# A Minibinder for a Knr4/Smi1-like Protein

The target is a Knr4/Smi1-like domain-containing protein from Sphingobacterium.

Target sequence: MLLELLQNKWKREGIKTFIPVRNNELISFQKTNNIVLPPDLIKYFNVLNGTGSEYTDTLYEFYALNKVKTINEEFENWKGIPNYRELLNIISSPGELYVFANYQFNLYVYAIRLYTELKKENEVYVFCGGDYKIIGNTFSKFLEEYINDSDLIRI

Starting binder sequence: MSMSDEEAEELAKEVVEEELGVEAEVEVMQKKPDRYLALVIAWYPDDPDPPNYAASVYVYPDGSLTAKVFKLDPDTGSVLSEEEVERR

Modelled complex:
Amino acid sequence: MLLELLQNKWKREGIKTFIPVRNNELISFQKTNNIVLPPDLIKYFNVLNGTGSEYTDTLYEFYALNKVKTINEEFENWKGIPNYRELLNIISSPGELYVFANYQFNLYVYAIRLYTELKKENEVYVFCGGDYKIIGNTFSKFLEEYINDSDLIRI
Amino acid sequence: MSMSDEEAEELAKEVVEEELGVEAEVEVMQKKPDRYLALVIAWYPDDPDPPNYAASVYVYPDGSLTAKVFKLDPDTGSVLSEEEVERR
């Protein structure tokens, strides 16, 4: 139901390419990164796999699985705005935070905490430079807020 | 689409520069079925690092456009304010 709403939302916004991630690719991603993906995120990638390297009408880009990496990796060579260097020094365990979307060329950045074992909760963060907050404790909760255009997903 | 990619890019850059009194650069251009999207950064010529503004600009084939402009904190990179601009 939630992913059907998201799919319809992106169709209405002219997002044309959703190549689902195959299960062997999901297994490879988990093995390479030594993490376990939660079921709701797995299901999302099996159905939608991001916005096809395009920004939606509301200026969000969701990444294909093969572009999802840690905030360390994402911002290691980032020289744009906002500056994310301070964030990497203050956020707990940044190597566990995987970036899956941005708003307006990294003005806001969205990441989910992934663990080496299956967890009941996977915290979803929004970042803007050195500022951050936790939006929710599951990817599905983030998607609900995103679909409803909730102020909770912005700083 | 009757507008060229180069025309759309120049219009997006110009609206940001003129409205804010800044220099601007288009970082991302995307051609959509009915408009262009330009993601722009901008700075004051005398203080270009870090850039002071981020903007999104939709450019329509008739030459009209809308922009959303974010002013950034030079120390933290946080958004200080947001405004909309329209031009026909």

All structures and outcomes here are computed, not measured.

## Round 1

Predicted binding verdict, p.Met29Lys + p.Leu39Ser + p.Pro50Thr in the binder: improved. In the second strand, Leu39 lay against the target's Tyr55 and Gln104, whereas the smaller serine meets its Phe105. Lys29, in the first strand, reaches the same ring, which the methionine did not, and the binder's Glu27 and Val28 leave it. Loop position 50 loses a faint contact with target Ile81. Repacking around Phe105 may explain the gain, though no replacement can be credited alone. All three enter the parent sequence.

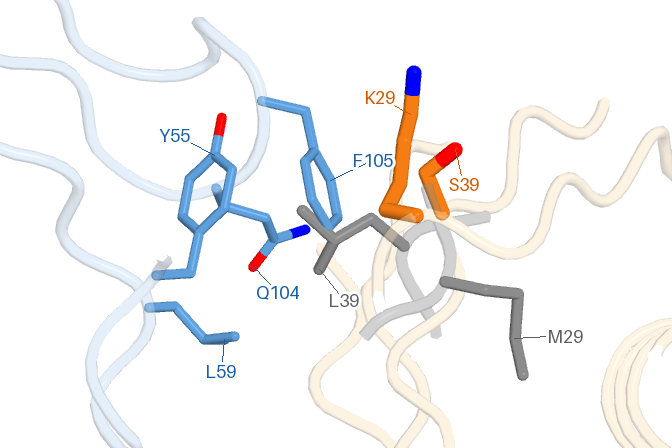
The replacements p.Leu39Ser and p.Met29Lys near target Tyr55, Leu59, Gln104 and Phe105, with old side chains gray, new ones orange and target residues blue. These views use one predicted model apiece and draw its polar contacts as dashes; only those that persist from model to model count as bonds in the text.

## Round 2

A change is made to the binder: p.Tyr58Arg. The predicted outcome for binding is an improvement. Arginine at this third-strand position keeps the tyrosine's hydrogen bond to the backbone of target Asp57 but gives up its contact with Leu59. The binder's Lys32 switches its salt bridge from Asp57 to Glu54, and its Ser56 gains a hydrogen bond to target Gln104. A positive charge plausibly suits this acidic loop, although Arg58 forms no salt bridge itself. The replacement is kept.

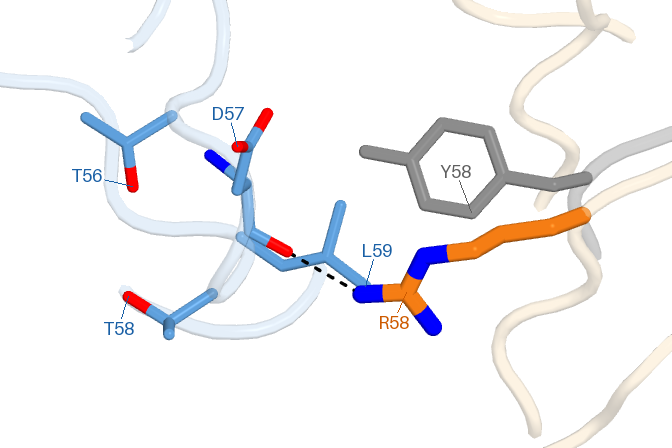
The replacement p.Tyr58Arg beside target Thr56, Asp57, Thr58 and Leu59.

## Round 3

Expected effect on affinity, p.Leu37Ala: detrimental. From the second strand, Leu37 makes a hydrophobic contact with target Leu59, and a methyl group appears too short to replace it. The binder's Gln30, Ser39 and Ile41 also lose their packing against target Glu54, Phe105 and Ile81, respectively, and new contacts elsewhere do not seem to compensate. The parent sequence keeps leucine.

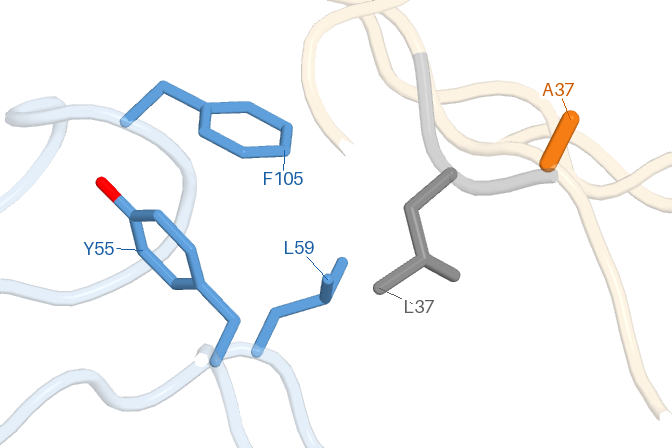
The replacement p.Leu37Ala with target Tyr55, Leu59 and Phe105.

## Round 4

The modeled complex suggests that p.Leu72Pro, versus the parent sequence, greatly loosens binding to the target. Leu72, in the fourth strand, only grazes the target's Ile81 and Leu107. Proline rests more fully against Ile81 and further contacts appear elsewhere, so the interface offers little explanation. Proline lacks an amide hydrogen and fits poorly in most strands, which may cost the binder's own fold. It is not retained.

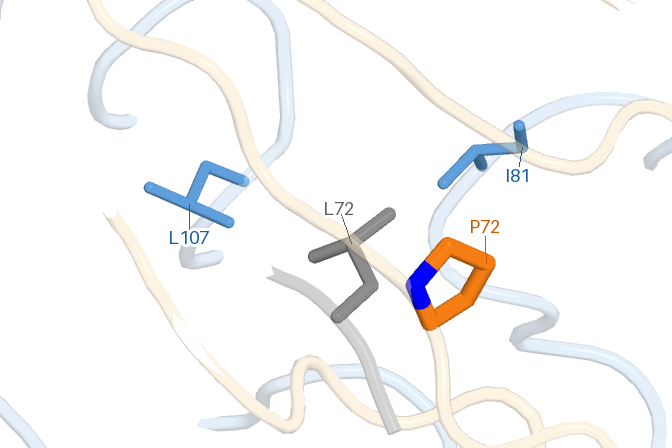
The replacement p.Leu72Pro with target Ile81 and Leu107.

## Round 5

What p.Leu72Val is predicted to do to binding is leave it about as is. Valine, hydrophobic and well suited to a strand, settles against target Ile81, which leucine only brushed. The binder's Ser56 gains contact with target Leu59, while its Lys32 loses the salt bridge to Glu54. These shifts may offset one another. The parent sequence is unchanged.

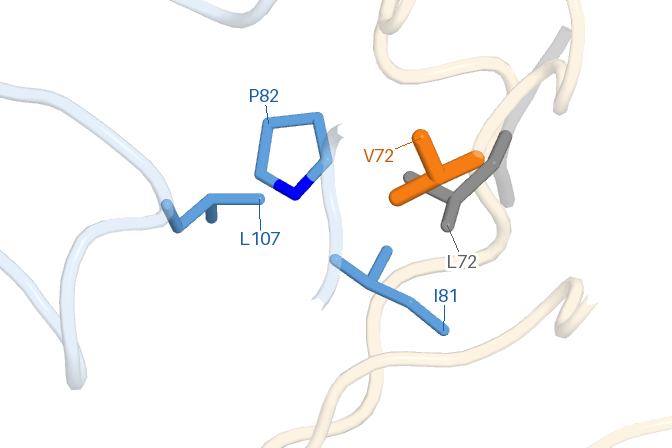
The replacement p.Leu72Val with target Ile81, Pro82 and Leu107.

## Round 6

Predicted binding verdict, p.Ala38Pro + p.Pro51Lys + p.Phe70His in the binder: much worsened. Phe70, in the fourth strand, covers target Tyr103, Gln104 and Leu107. The more polar histidine keeps Leu107 and hydrogen-bonds to Gln104 but loses Tyr103, while the binder's Ser56 loses its own bond to Gln104. Lys51 still meets target Ile81, and Pro38 gives up alanine's marginal contact with Phe105. Reduced hydrophobic cover and a proline within the second strand are both plausible causes. None of the three is kept.

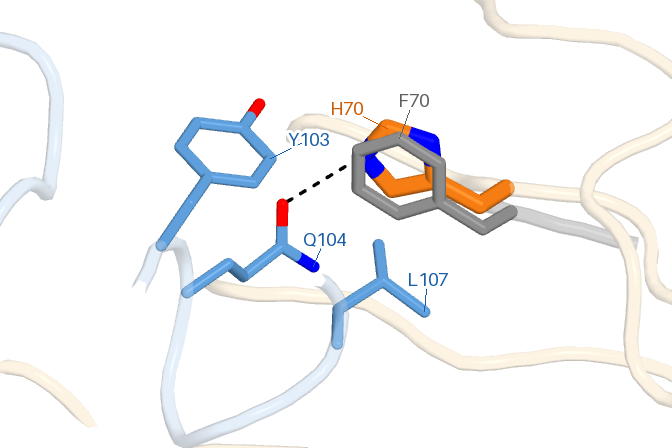
The replacement p.Phe70His with target Tyr103, Gln104 and Leu107.

## Round 7

A change is made to the binder: p.Tyr53Phe + p.Arg58His. The computed outcome for binding is an improvement. Histidine trades arginine's hydrogen bond to the backbone of target Asp57 for contact with Leu59, so that bond appears dispensable. Position 53, also in the third strand, has no lasting contact with the target as either residue, and losing its hydroxyl could matter within the binder instead. Their contributions cannot be separated, and both join the parent sequence.

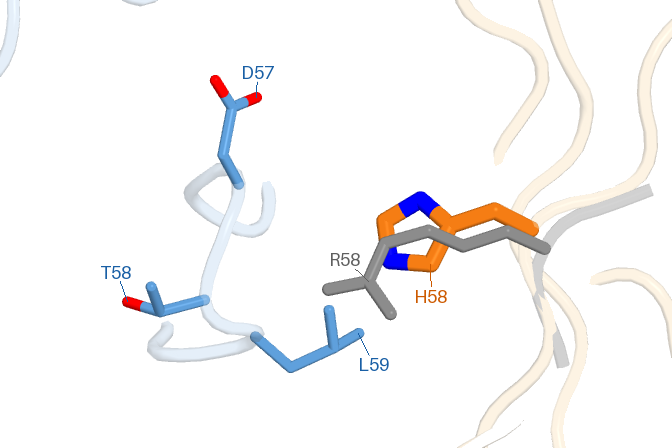
The replacement p.Arg58His beside target Asp57, Thr58 and Leu59.

## Round 8

Expected effect on affinity, p.Leu72Met: strongly detrimental. Where leucine skims target Ile81 and Leu107, the longer, unbranched methionine lies against Pro82 and Leu107. More contact is evidently not enough, and the contacts do not account for the loss. Leucine's shape may matter to the binder's local packing, and it stays.

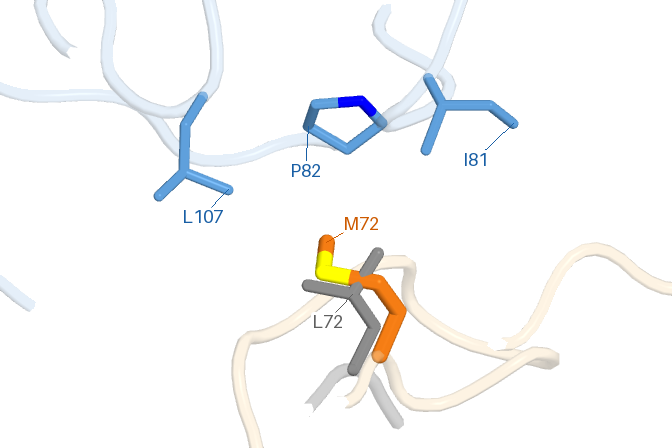
The replacement p.Leu72Met with target Ile81, Pro82 and Leu107.

## Round 9

The modeled complex suggests that p.Gln30Tyr + p.His58Gly + p.Lys68Phe, versus the parent sequence, greatly loosens binding to the target. The binder can no longer be placed reliably, so its new contacts are unknown. Previously, Gln30 lay against target Glu54 and hydrogen-bonded to the Tyr55 backbone, His58 met Leu59, and Lys68 lightly touched Tyr103 and Gln104. Disturbing two contacts with the same target loop may be responsible, but no single cause is isolated. All three are discarded.

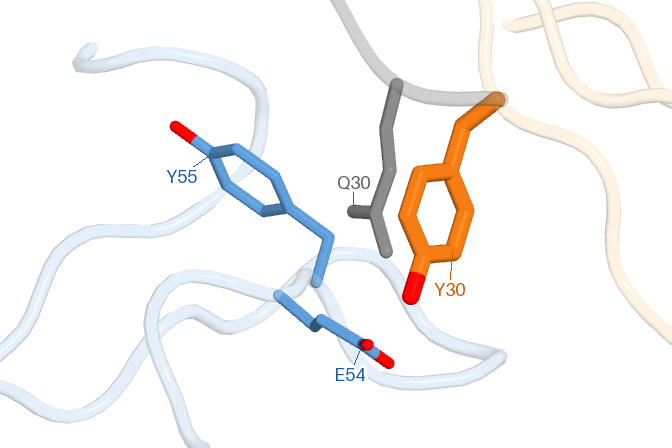
The replacement p.Gln30Tyr with target Glu54 and Tyr55.

## Round 10

What p.Arg35Tyr + p.Phe70Trp is predicted to do to binding is weaken it greatly. In the second strand, Arg35's salt bridge with target Asp57 becomes a hydrogen bond from neutral tyrosine. Tryptophan keeps the phenylalanine's contacts with target Gln104 and Leu107 and adds Tyr103. The lost charge pair is a reasonable suspect, though the larger ring may also fit less well. Neither replacement is kept.

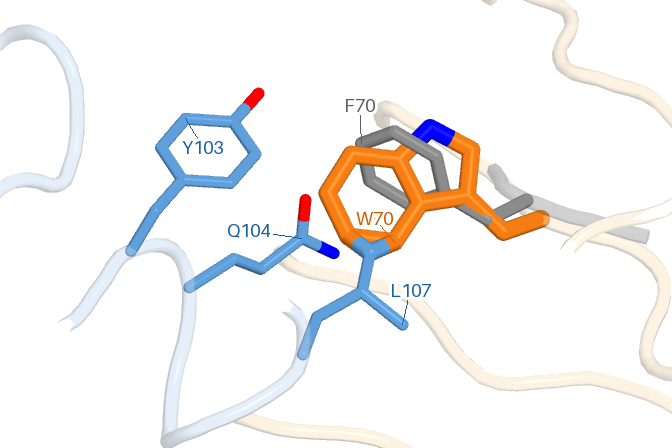
The replacement p.Phe70Trp with target Tyr103, Gln104 and Leu107.

## Round 11

Predicted binding verdict, p.Ser39Leu + p.Leu72Gly in the binder: much worsened. The restored Leu39 touches target Phe105, as serine did, while Gly72 keeps only a trace of contact with Ile81. The binder shifts on the target: its Ile41 and Pro51 leave Ile81, and its Ser78 loses a hydrogen bond to Asp131. Added bulk at 39 or a more flexible strand at 72 could cause this movement. The parent sequence stands.

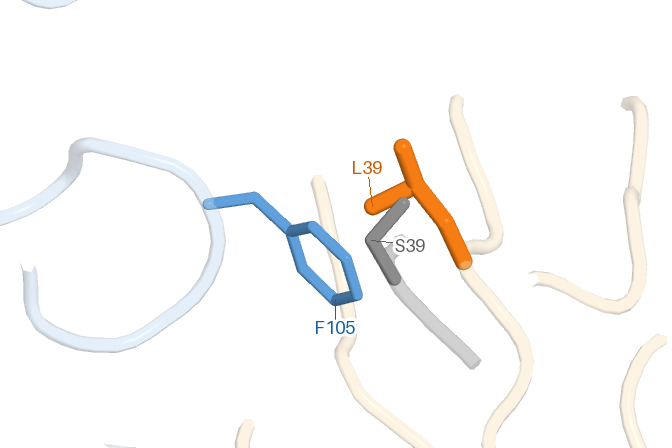
The replacement p.Ser39Leu beside target Phe105.

## Round 12

A change is made to the binder: p.Ser78Arg. The predicted outcome for binding is essentially no change. At this loop position, serine's hydrogen bond to target Asp131 becomes a salt bridge. Charge pairs must pay for displacing water and restraining a long side chain, which may cancel the added attraction here. Serine is retained.

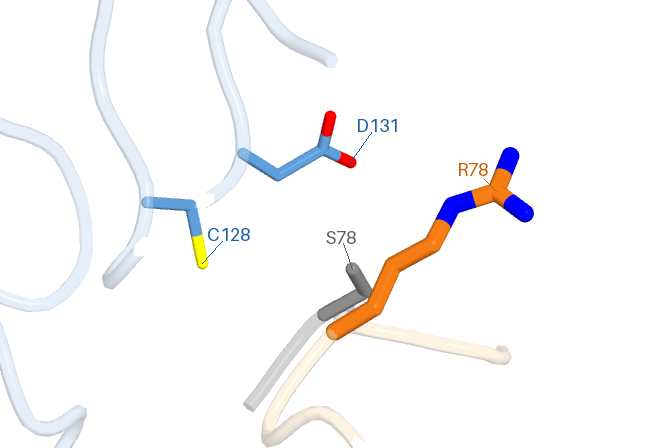
The replacement p.Ser78Arg with target Cys128 and Asp131.

## Round 13

Expected effect on affinity, p.Leu72Val, now in a parent sequence carrying Phe53 and His58: strongly detrimental. Valine this time only brushes target Pro82 and Leu107, without the Ile81 contact of round 5. The binder's Lys32 again loses its salt bridge to Glu54, and its Ser56 also loses the hydrogen bond to Gln104. A replacement that was neutral earlier thus appears to depend on the surrounding sequence. Leu72 remains.

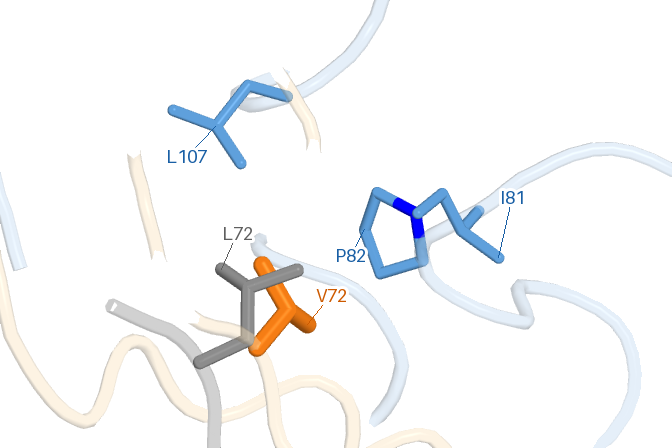
The replacement p.Leu72Val with target Ile81, Pro82 and Leu107.

## Round 14

The modeled complex suggests that p.Lys32Arg, versus the parent sequence, greatly loosens binding to the target. From the first strand, lysine pairs with target Glu54 and hydrogen-bonds to the Tyr55 backbone. Arginine keeps that hydrogen bond and adds one to the backbone of target Glu13, but pairs with Asp57 instead. Since the binder's Arg35 already serves Asp57, the switch may crowd positive charge there while leaving Glu54 unpaired. Lysine is kept.

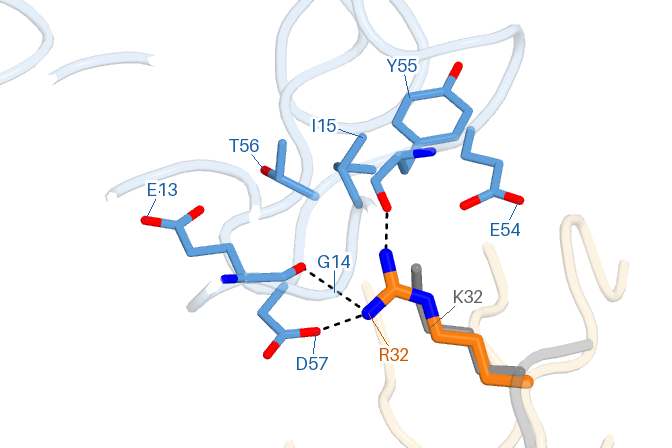
The replacement p.Lys32Arg with target Glu13, Glu54, Tyr55 and Asp57.

## Round 15

What p.Leu37Arg is predicted to do to binding is weaken it. In this parent sequence, leucine sits lightly against target Tyr55, Leu59 and Phe105. Arginine contacts Leu59, forms a salt bridge with Asp57 and hydrogen-bonds to the Tyr55 backbone. However, the binder's Lys32 loses its own bond to that backbone, and its Gln30 comes away from Glu54. Arginine seems to compete for partners that are already served, and it is not adopted.

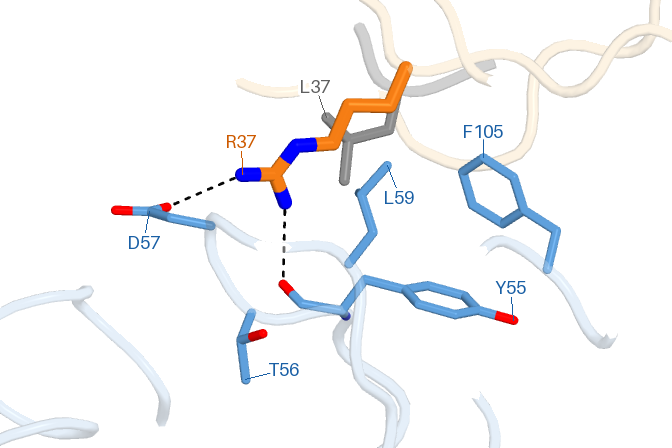
The replacement p.Leu37Arg with target Tyr55, Asp57, Leu59 and Phe105.

## Round 16

Predicted binding verdict, p.Asn52Ala in the binder: improved. Neither residue at this third-strand position holds a contact with the target. Elsewhere, the binder's Thr76 gains a backbone-to-backbone hydrogen bond with target Gly130, and its Ser78 fits more closely against Asp131. The effect is presumably indirect, with the small nonpolar side chain perhaps letting that binder loop settle. Alanine enters the parent sequence.

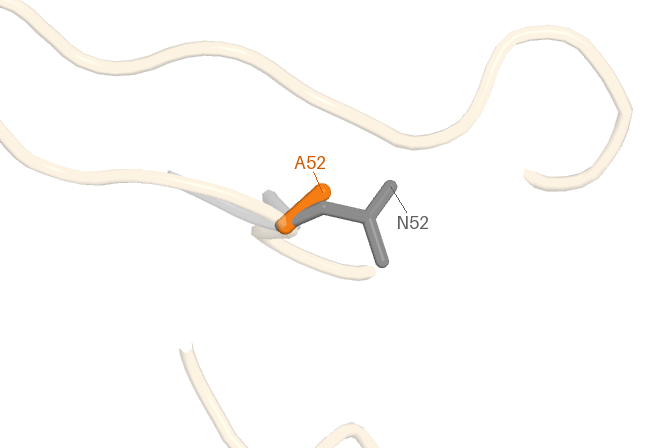
The replacement p.Asn52Ala, with no target residue close enough to be drawn.

## Round 17

A change is made to the binder: p.Pro51Met + p.Thr76Lys + p.Ser78Leu. The computed outcome for binding is a decline. Among these loop positions, Met51 preserves the contact with target Ile81, and Lys76 preserves the backbone bond to Gly130. Leu78 still touches target Asp131 but cannot make serine's hydrogen bonds to it and to the Cys128 backbone. The binder's Leu37, Ile41 and Val79 also lose contacts. A nonpolar group beside a carboxylate is a likely cost, though it is not tested alone. None of the three is kept.

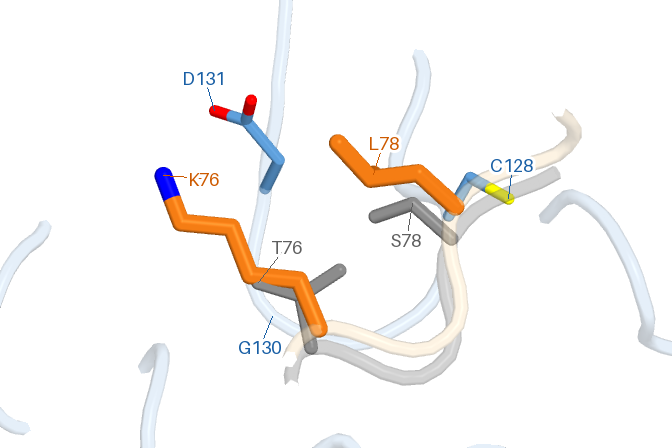
The replacements p.Ser78Leu and p.Thr76Lys with target Cys128, Gly130 and Asp131.

## The resulting design

The best design comes from round 16 and differs from the start by p.Met29Lys + p.Leu39Ser + p.Pro50Thr + p.Asn52Ala + p.Tyr53Phe + p.Tyr58His. It is predicted to bind far better than the starting binder, and its interface is modeled with confidence.

Final binder sequence: MSMSDEEAEELAKEVVEEELGVEAEVEVKQKKPDRYLASVIAWYPDDPDTPAFAASVHVYPDGSLTAKVFKLDPDTGSVLSEEEVERR

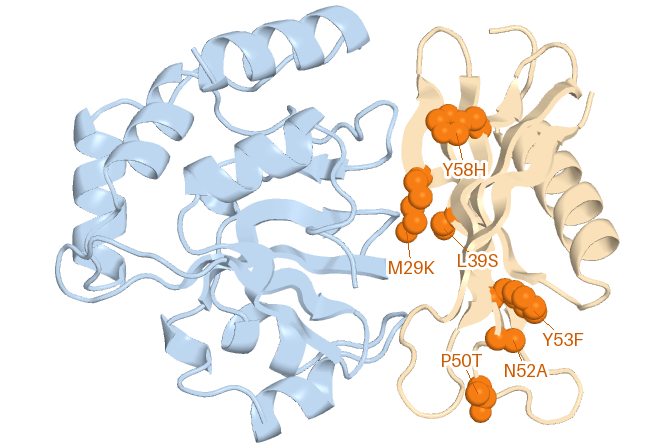
The whole final complex, with the target pale blue, the binder pale orange and side chains that differ from the start as orange spheres.

## What this target wants from a binder

At the target's acidic loop, the predictions favor a separate partner for each charge: binder Lys32 for Glu54 and Arg35 for Asp57, with Gln30 and Lys32 bonding to the Tyr55 backbone. Arginine at 32 or 37, which directs more charge toward Asp57, is disfavored.

On the target's nonpolar patches, the predictions favor a close fit over sheer bulk. Binder Leu37 meets Leu59, Ile41 and Pro51 meet Ile81, and Phe70 and Val79 meet Leu107. Target Phe105 is bordered by binder Lys29 and the small Ser39 and Ser56, the last also bonding to Gln104. The cases for Lys29, Arg35, Ser39 and Phe70 rest on combined replacements.

Near target Cys128, Gly130 and Asp131, the models favor a backbone hydrogen bond from binder position 76 and a hydrogen-bond donor at 78, where serine and arginine perform alike.

Positions with little direct contact also matter. The predictions favor alanine over asparagine at binder position 52, and leucine at 72, where no alternative tried improves on it. They argue against shortening Leu37, placing proline or glycine in the strands, and assuming that a replacement tolerated in one sequence will be tolerated in the next.